The target is a polyhydroxyalkanoic acid system protein from Nitrobacteraceae.

Target sequence: MAQPFIVSIPHRLGKEEATRRLKTGLGSVRSEYGKILQINEEIWSGDRLAFQLTALKQQVGGTIEVAEDHVKLEVMLPWLLAGLAHGIQATIRSRATRMLEKKTTDV

Starting minibinder sequence: MTLEELRELIEEFERADRMSDEELFRFVMENGDPEVARLFRDIMYSEDSEYARRAFRREMRSMLIILKAIYKILEEIRDHQ

Folding the sequences together gives this model.
Amino acid sequence: MAQPFIVSIPHRLGKEEATRRLKTGLGSVRSEYGKILQINEEIWSGDRLAFQLTALKQQVGGTIEVAEDHVKLEVMLPWLLAGLAHGIQATIRSRATRMLEKKTTDV
Amino acid sequence: MTLEELRELIEEFERADRMSDEELFRFVMENGDPEVARLFRDIMYSEDSEYARRAFRREMRSMLIILKAIYKILEEIRDHQ
């Protein structure tokens, strides 16, 4: 069971320049990470990239959608790892909430 | 999530990768989604717990590599200015 992992980045580059920079980033990954990570698929269809990455025999697929004012990346992660990642982010927020609840209760 | 949140997540996974198995167990129990924490506890109490721990560490390292690659690609958007 896989769950989507979404990263969205605002920009003011416009679609053409954002696409050019993403292609630069893909090239950097190939040169810097090529021994430990393989880009198995890079398919551009208009403003959308479909990709597959492999690291330590784990294959992960995803997409990048380029808009005029943002870029949205979506990757499908295994359930257990997606749940841990989600839990890490929730724990930071829960800790702040507990501090607020404790302060209110102690009053 | 934002690019900064991705960076923070990567840093947390890097920290977890350096933990002992006992520290990692506590980290998952304290920070994981309740259903994930319950499943992880069941794995740790199994007869195959050593195999399960090593498989989990490999999965974590694989994910860390992938997340770092994703960050490398996406930082090109932020650093254009």
């Amino acid at each position: 069971m896989a769950q989507p992992f979404i990263v969205s980045i605002p920009h003011r580059l416009g679609k053409e320049e954002a696409t050019r920079r993403l292609k630069t980033g893909l090239g950097s990954v190939r040169s810097e990470y090529g021994k430990i990570l393989q880009i198995n698929e890079e398919i551009w269809s208009g403003d959308r990239l479909a990709f597959q990455l492999t690291a330590l025999k784990q294959q992960v697929g995803g997409t990048i959608e380029v808009a005029e004012d943002h870029v949205k990346l979506e990757v499908m992660l295994p359930w257990l790892l997606a749940g841990l990642a989600h839990g890490i982010q929730a724990t930071i927020r829960s800790r702040a909430t507990r501090m607020l609840e404790k302060k209110t209760t102690d009053v | 999530m934002t690019l900064e949140e991705l960076r923070e997540l990567i840093e947390e996974f890097e920290r977890a990768d350096r933990m002992s198995d006992e520290e990692l167990f506590r980290f998952v129990m304290e920070n994981g989604d309740p259903e994930v924490a319950r499943l992880f506890r069941d794995i740790m109490y199994s007869e195959d717990s050593e195999y399960a721990r090593r498989a989990f560490r490999r999965e974590m390292r694989s994910m860390l590599i992938i997340l770092k690659a994703i960050y490398k690609i996406l930082e090109e958007i932020r650093d254009h200015q």

All structures and binding changes here are computed predictions, unconfirmed by measurement.

How do proline in place of Leu9 and phenylalanine in place of Leu39 alter the binder's recognition of the target? Leu9, in helix 1, rests against target Phe5, Ala85 and Ile88; Leu39, in helix 3, grazes target Leu80. Predicted recognition worsens, so the starting design remains the baseline. Neither new residue holds a contact, and the binder shifts, perhaps because proline distorts the helix.

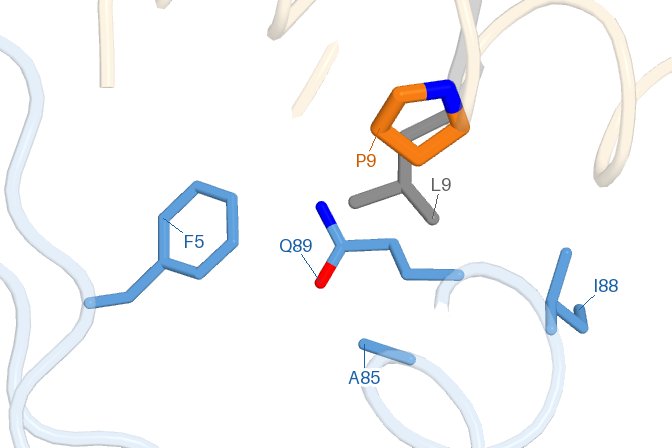
Proline (orange) in place of binder Leu9 (gray), with target Phe5, Ala85 and Ile88 (blue). These views use one predicted model apiece and draw its polar contacts as dashes; the description keeps to bonds found in a majority of the models.

Do tryptophan in place of Met63 and phenylalanine in place of Leu67 leave affinity intact? In helix 4, Met63 touches target Leu77 and Leu81, and Leu67 meets target Phe5. Predicted affinity actually increases, and this candidate becomes the baseline. Trp63 adds target Val60, Val75, Met76 and Pro78, while Phe67 adds target Leu77. Together the rings probably fill this hydrophobic surface better.

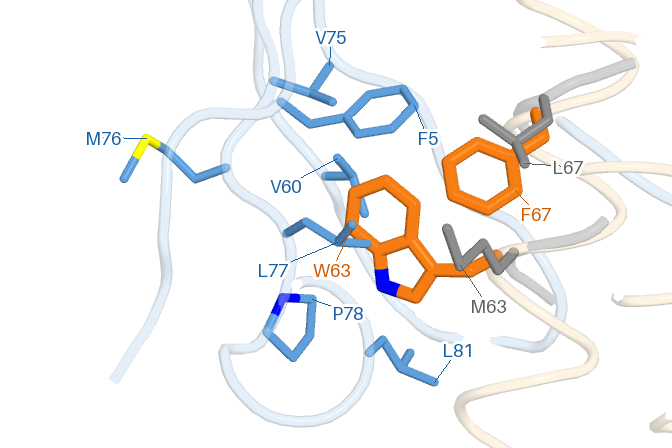
Tryptophan and phenylalanine in place of Met63 and Leu67, with target Phe5, Val60 and Leu77.

Can you tell whether leucine in place of Trp63 and tryptophan in place of Glu76 compromise binding? Trp63 covers that hydrophobic patch; Glu76, late in helix 4, touches target Arg21 and Thr24. Yes, predicted binding suffers, and the baseline stays. Leu63 keeps only target Leu77 and Leu81, a loss that Trp76 apparently cannot offset by reaching target Gly25.

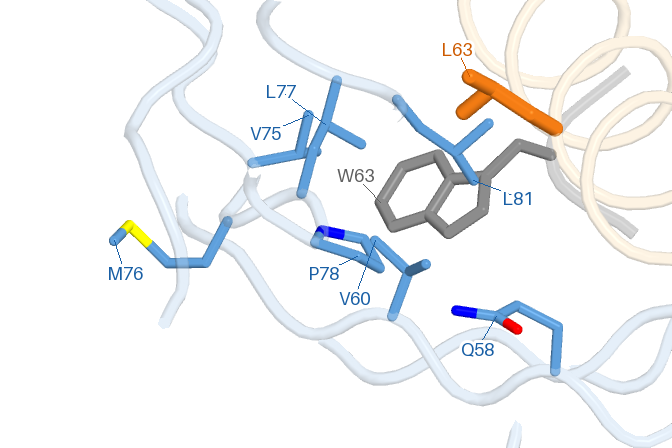
Leucine in place of Trp63, with target Val60, Leu77 and Leu81.

Do tyrosine in place of Phe67, histidine in place of Lys72 and leucine in place of Asp79 reduce affinity? Phe67 touches target Phe5 and Leu77, while Lys72 and Asp79 form salt bridges to target Glu32 and Arg21, respectively. Yes, predicted affinity falls, and the candidate is dropped. Tyr67 moves to target Leu80, and both salt bridges give way to hydrogen bonds. Either change could contribute.

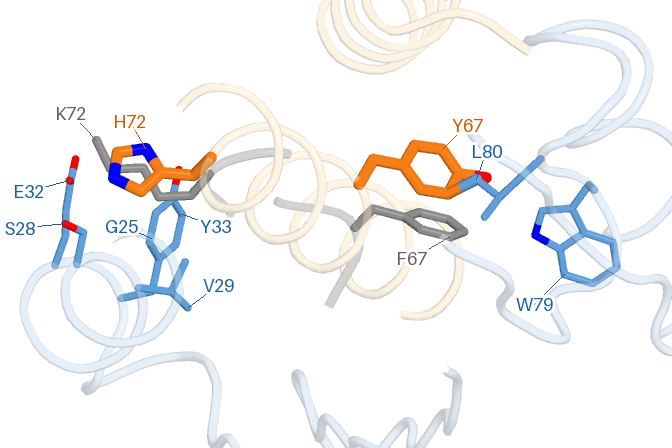
Tyrosine and histidine in place of Phe67 and Lys72, with target Glu32, Tyr33 and Leu80.

Is affinity gained with alanine in place of Glu12, methionine in place of Phe40 and valine in place of Ile77? The old residues touch, respectively, target Ile88, Leu80 and a pocket around Leu22. No, predicted affinity is about unchanged, and the baseline stays. Ala12 still meets target Ile88, Met40 loses steady contact, and Val77 gives up target Leu13 and Ala18. The contacts do not explain why these losses are tolerated.

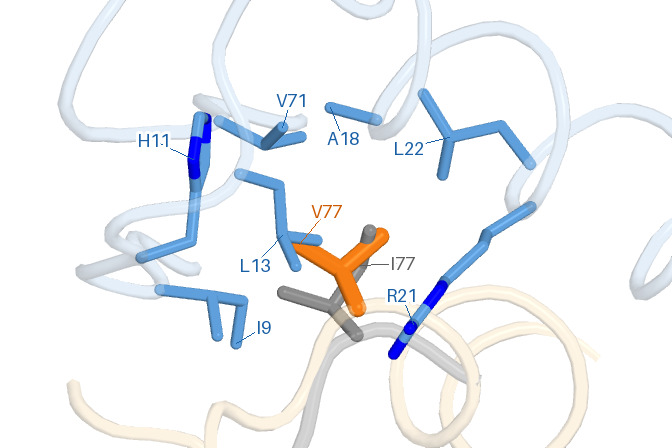
Valine in place of Ile77, with target Leu13, Ala18 and Leu22.

How would you characterise binding with lysine in place of Leu39, lysine in place of Arg61 and arginine in place of Glu76? Leu39 touches target Trp79, Arg61 grazes target Leu56, and Glu76 meets target Arg21 and Thr24. Predicted binding is much the same, so nothing is kept. Lys39 adds target Leu80. Arg76 retains the hydrogen bond to target Arg21, presumably because it comes from the binder's backbone.

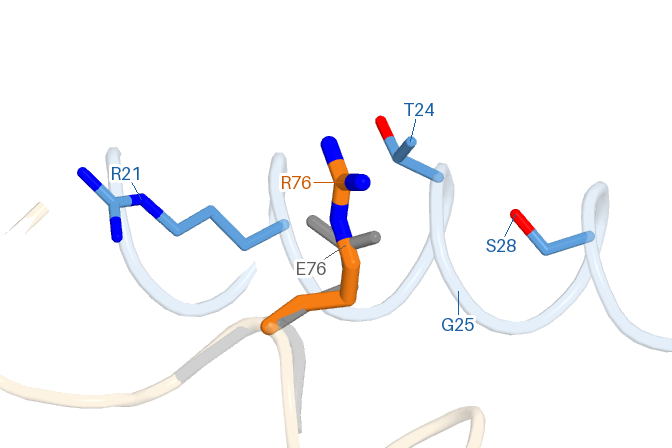
Arginine in place of Glu76, with target Arg21 and Thr24.

How is recognition altered by lysine in place of Leu3, asparagine in place of Leu6 and tryptophan in place of Phe27? The leucines cover Ile9 and Phe5 on a target strand; Phe27, in helix 2, meets target Leu84 and Ile88. Predicted recognition worsens greatly, and the baseline stays. Trp27 keeps both partners, but Lys3 and Asn6 lose theirs, suggesting that polar side chains suit the strand's hydrophobic face poorly.

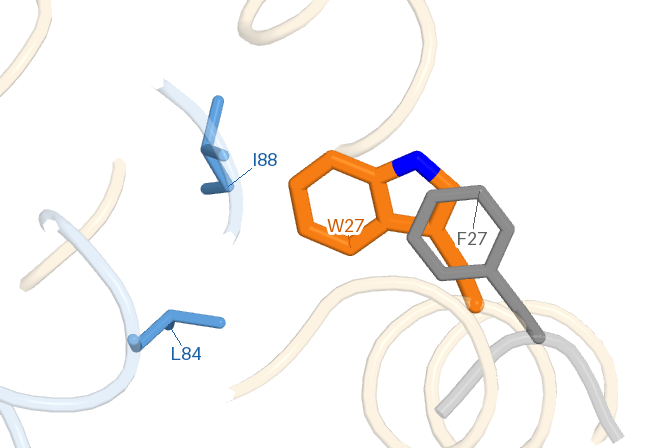
Tryptophan in place of Phe27, with target Leu84 and Ile88 and the old binder overlaid on the new pose.

Is affinity intact with glutamine in place of Glu59, leucine in place of Ile70 and leucine in place of Lys72? Along helix 4, Glu59 touches target Pro78 and Leu81, Ile70 meets target Leu73 and Val75, and Lys72 pairs with target Glu32. Yes, predicted affinity roughly holds, and the baseline stays. Gln59 keeps its partners, and Leu70 trades target Val75 for Phe51. Leu72 lies against target Glu32 and Tyr33, so packing may matter more than charge there.

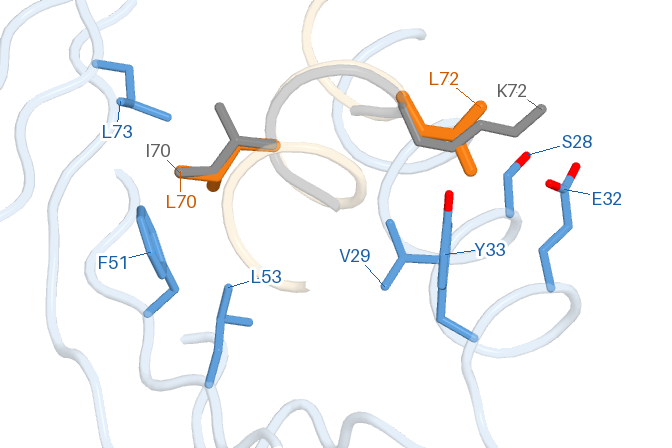
Leucines in place of Ile70 and Lys72, with target Glu32, Phe51 and Leu73.

Is binding compromised by phenylalanine in place of Leu6, alanine in place of Glu12 and phenylalanine in place of Leu39? The old residues touch target Phe5, Ile88 and Trp79, respectively. No, predicted binding strengthens, and all three mutations enter the baseline. Those contacts persist, while Phe6 adds target Val7 and Phe39 adds target Leu80. Binder Glu5 and Asp33 also gain hydrogen bonds to target Gln89 and His86. Broader hydrophobic coverage plausibly helps, though no mutation is tested alone.

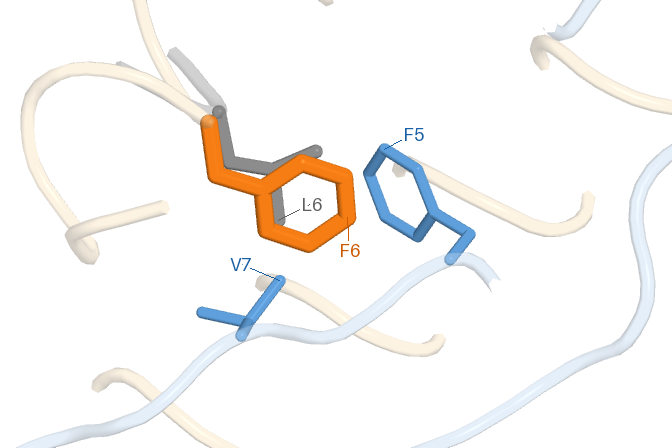
Phenylalanine in place of Leu6, with target Phe5 and Val7.

Do phenylalanine in place of Leu9, aspartate in place of Phe40 and valine in place of Ile65 reduce affinity? Leu9 touches target Phe5, Ala85 and Ile88; Phe40 meets target Leu80; Ile65 spans target Ile36, Leu37, Ala55 and Leu56. Yes, predicted affinity falls sharply, and the candidate is dropped. Phe9 adds target Gln89, but Asp40 loses steady contact and Val65 loses target Leu56. Placing a charge near a hydrophobic surface may compound the lost packing.

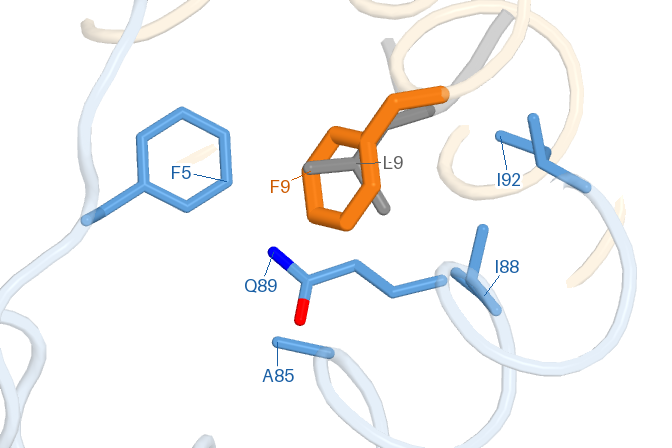
Phenylalanine in place of Leu9, with target Phe5, Ile88 and Gln89.

Do tyrosine in place of Ile70 and serine in place of Ile73 bring a gain in affinity? Ile70 now touches target Leu53 and Leu73, and binder Ile73 sits against target Leu22, Gly25, Leu26 and Val29. No, predicted affinity drops steeply, and the baseline stays. Tyr70 adds target Phe51 and Val75, while Ser73 only brushes its neighbours. Serine probably leaves a gap, and tyrosine's hydroxyl may be costly to bury.

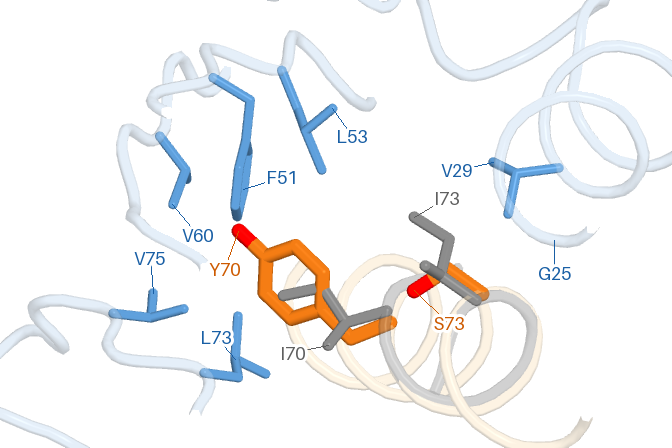
Tyrosine and serine in place of Ile70 and Ile73, with target Val29, Phe51 and Leu53.

What becomes of binding with isoleucine in place of Leu9, asparagine in place of Phe13 and glycine in place of Arg78? Leu9 and Phe13 share target Ile88, and Phe13 also covers target Leu81 and Leu84; Arg78, in the tail, grazes target Arg21. Predicted binding is severely impaired, so nothing is kept. Ile9 loses target Ile88, and Asn13 retains only target Leu81. Thinner hydrophobic cover on this target helix is a likely cause.

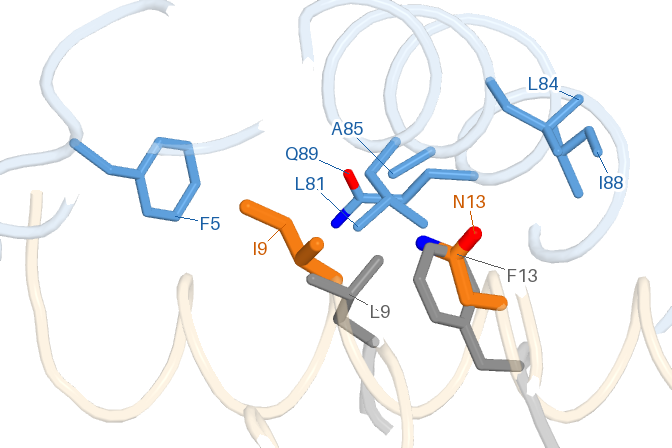
Isoleucine and asparagine in place of Leu9 and Phe13, with target Leu81, Leu84 and Ile88.

How do leucines in place of Ile70 and Lys72 alter recognition on the current baseline? Ile70 touches target Leu53 and Leu73, and Lys72 pairs with target Glu32. Predicted recognition is essentially unchanged, and the baseline stays. Leu70 adds target Phe51, while Leu72 keeps the surrounding packing without the salt bridge, which again appears dispensable in this combination.

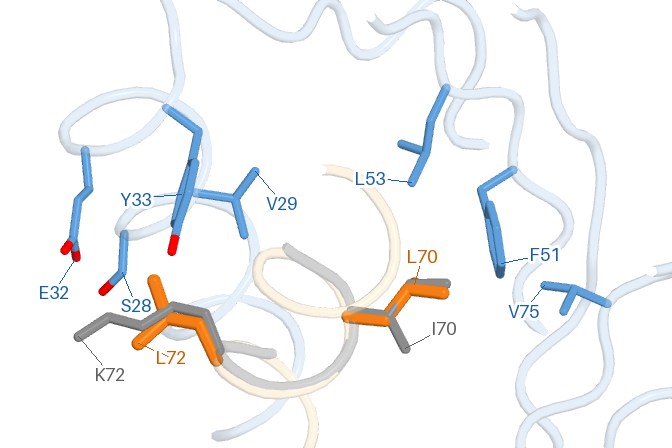
Leucines in place of Ile70 and Lys72, with target Glu32, Phe51 and Leu53.

Do aspartate in place of Glu8 and tyrosine in place of Phe56 leave affinity intact? Glu8 touches target Ile92, and Phe56, in helix 4, meets target Leu80 and Leu81. No, predicted affinity drops, and the candidate is set aside. The shorter Asp8 scarcely reaches its partner. Tyr56 keeps both leucines, though its hydroxyl may suit them poorly, and hydrogen bonds lost elsewhere may also matter.

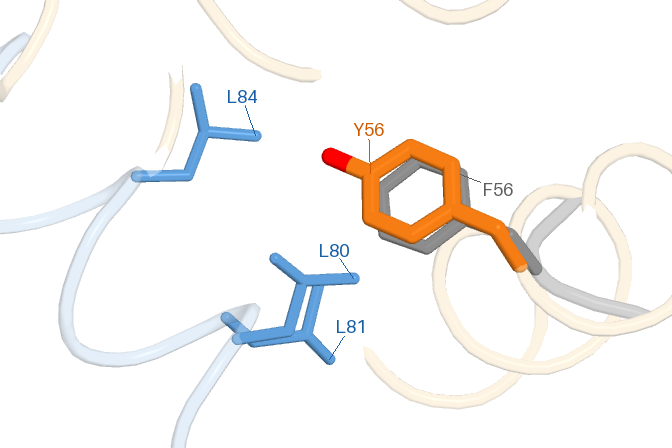
Tyrosine in place of Phe56, with target Leu80, Leu81 and Leu84.

Can you tell whether leucine in place of Phe6 and glutamate in place of Phe13 compromise binding? Phe6 covers target Phe5 and Val7; Phe13 covers target Leu81, Leu84 and Ile88. Yes, predicted binding weakens, and the baseline stays. Leu6 loses target Val7, and Glu13 merely skims target Ala85 and Ile88. A carboxylate is probably a poor match for this nonpolar face.

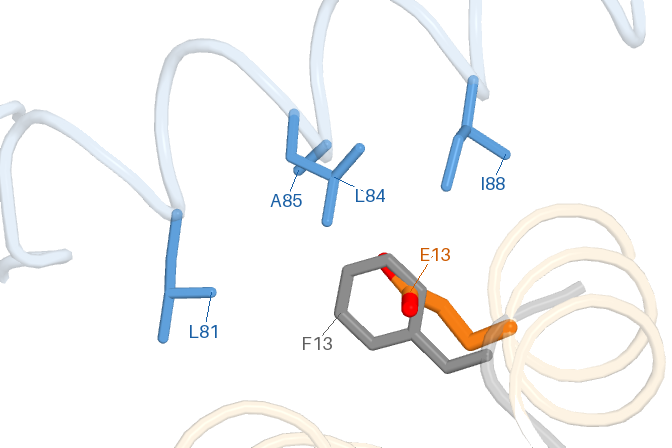
Glutamate in place of Phe13, with target Leu81, Leu84 and Ile88.

Do glutamine in place of Phe67 and tryptophan in place of Leu74 reduce affinity? Phe67 touches target Phe5 and Leu77, and Leu74 meets target Val7, Ile9 and Leu73. No, predicted affinity stays about level, and the baseline is retained. Gln67 makes no lasting contact, Trp74 trades target Leu73 for Pro10, and binder Met1 loses its backbone hydrogen bonds. The contacts leave this tolerance unexplained.

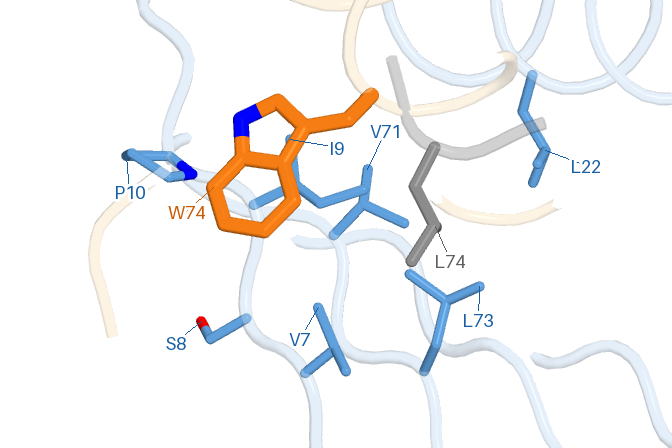
Tryptophan in place of Leu74, with target Val7, Ile9 and Pro10.

Is affinity gained with proline in place of Ser62 and phenylalanine in place of Trp63? Ser62 touches target Gln58, and Trp63 covers the patch around target Leu77. No, predicted affinity declines, and neither mutation is kept. Pro62 adds target Ala55 and Leu56; Phe63 gains target Gln58 but loses Val75 and Met76. The smaller ring, or proline straining helix 4, could be responsible.

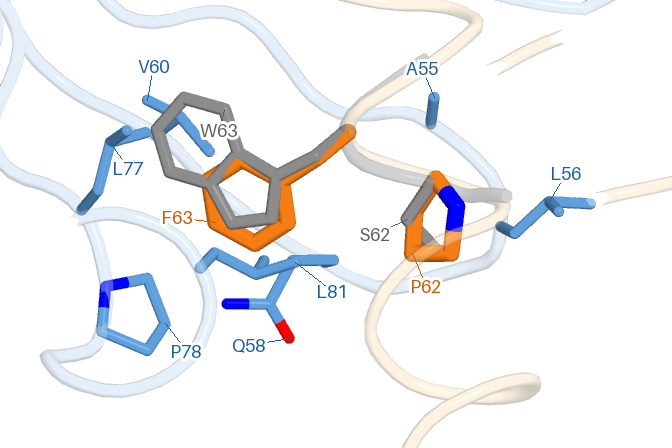
Proline and phenylalanine in place of Ser62 and Trp63, with target Leu56, Gln58 and Leu77.

How would you characterise binding with leucine in place of Met1 and tryptophan in place of Gly32? Met1 touches target Phe5, Val7 and Gln89 and pairs its backbone with target Ile6 and Ser8. Gly32, in a loop, grazes target Gly83, Leu84 and Gly87. Predicted binding is greatly impaired, and the baseline stays. Leu1 loses only target Gln89. Trp32 makes firmer contact, but binder Asn31 and Asp33 lose backbone hydrogen bonds to the target, suggesting that its bulk displaces the loop.

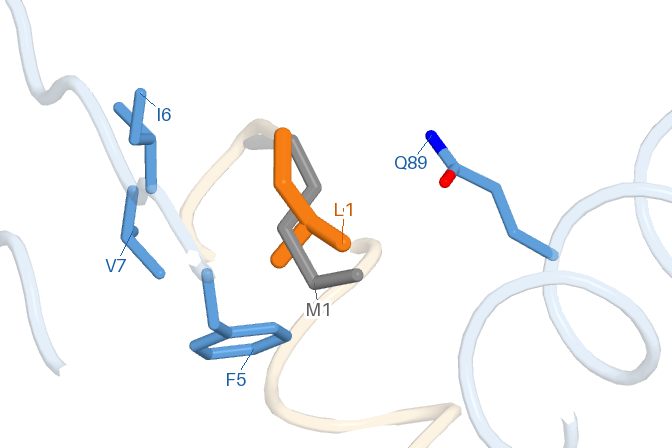
Leucine in place of Met1, with target Phe5, Val7 and Gln89.

How do isoleucine in place of Met1 and lysine in place of Leu3 alter recognition? Met1 lies along the target's first strand, where Leu3 touches target Ile9. Predicted recognition worsens greatly, and the candidate is dropped. Both positions keep their contacts, though binder Glu5 loses its hydrogen bond to target Gln89 and binder Ile73 loses target Leu22. These small changes do not readily explain so large a decline.

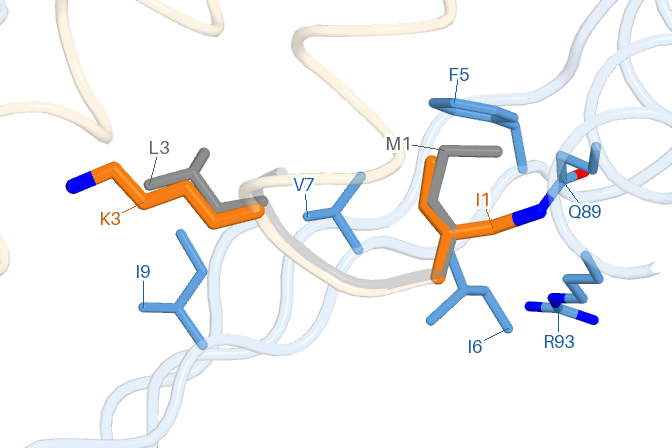
Isoleucine and lysine in place of Met1 and Leu3, with target Phe5, Val7 and Ile9.

The best design carries Phe6, Ala12, Phe39, Trp63 and Phe67. It is predicted to bind far better than the start, with a confidently modelled interface.

Final sequence: MTLEEFRELIEAFERADRMSDEELFRFVMENGDPEVARFFRDIMYSEDSEYARRAFRREMRSWLIIFKAIYKILEEIRDHQ

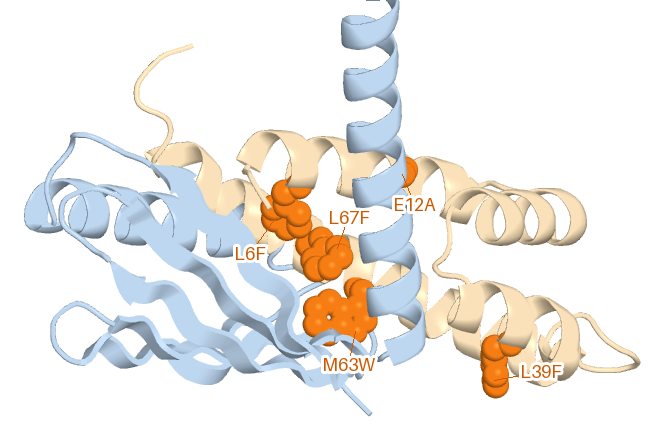
The final complex, with the target pale blue, the binder pale orange and the mutated side chains as orange spheres.

Against this target, the predictions favor broad hydrophobic coverage. On binder helix 4, that means tryptophan at 63 for the patch around target Leu77, accompanied by the less essential Phe67, and aliphatic side chains at 65, 70, 73 and 77. On helix 1, they favor Leu3 and Phe6 against the target's first strand, with Leu9 and Phe13 against the helix bearing target Ile88. Binder Phe39, Phe40 and Phe56 surround target Leu80. The predictions also favor keeping Met1 and a small Gly32, where the two backbones hydrogen-bond.

Binder positions 12, 59, 61 and 72 appear more forgiving. As far as combined mutations can show, the predictions disfavor proline within helices, bulk at 32, smaller side chains at 63, and polar or charged residues at 3, 6, 13, 40 and 73.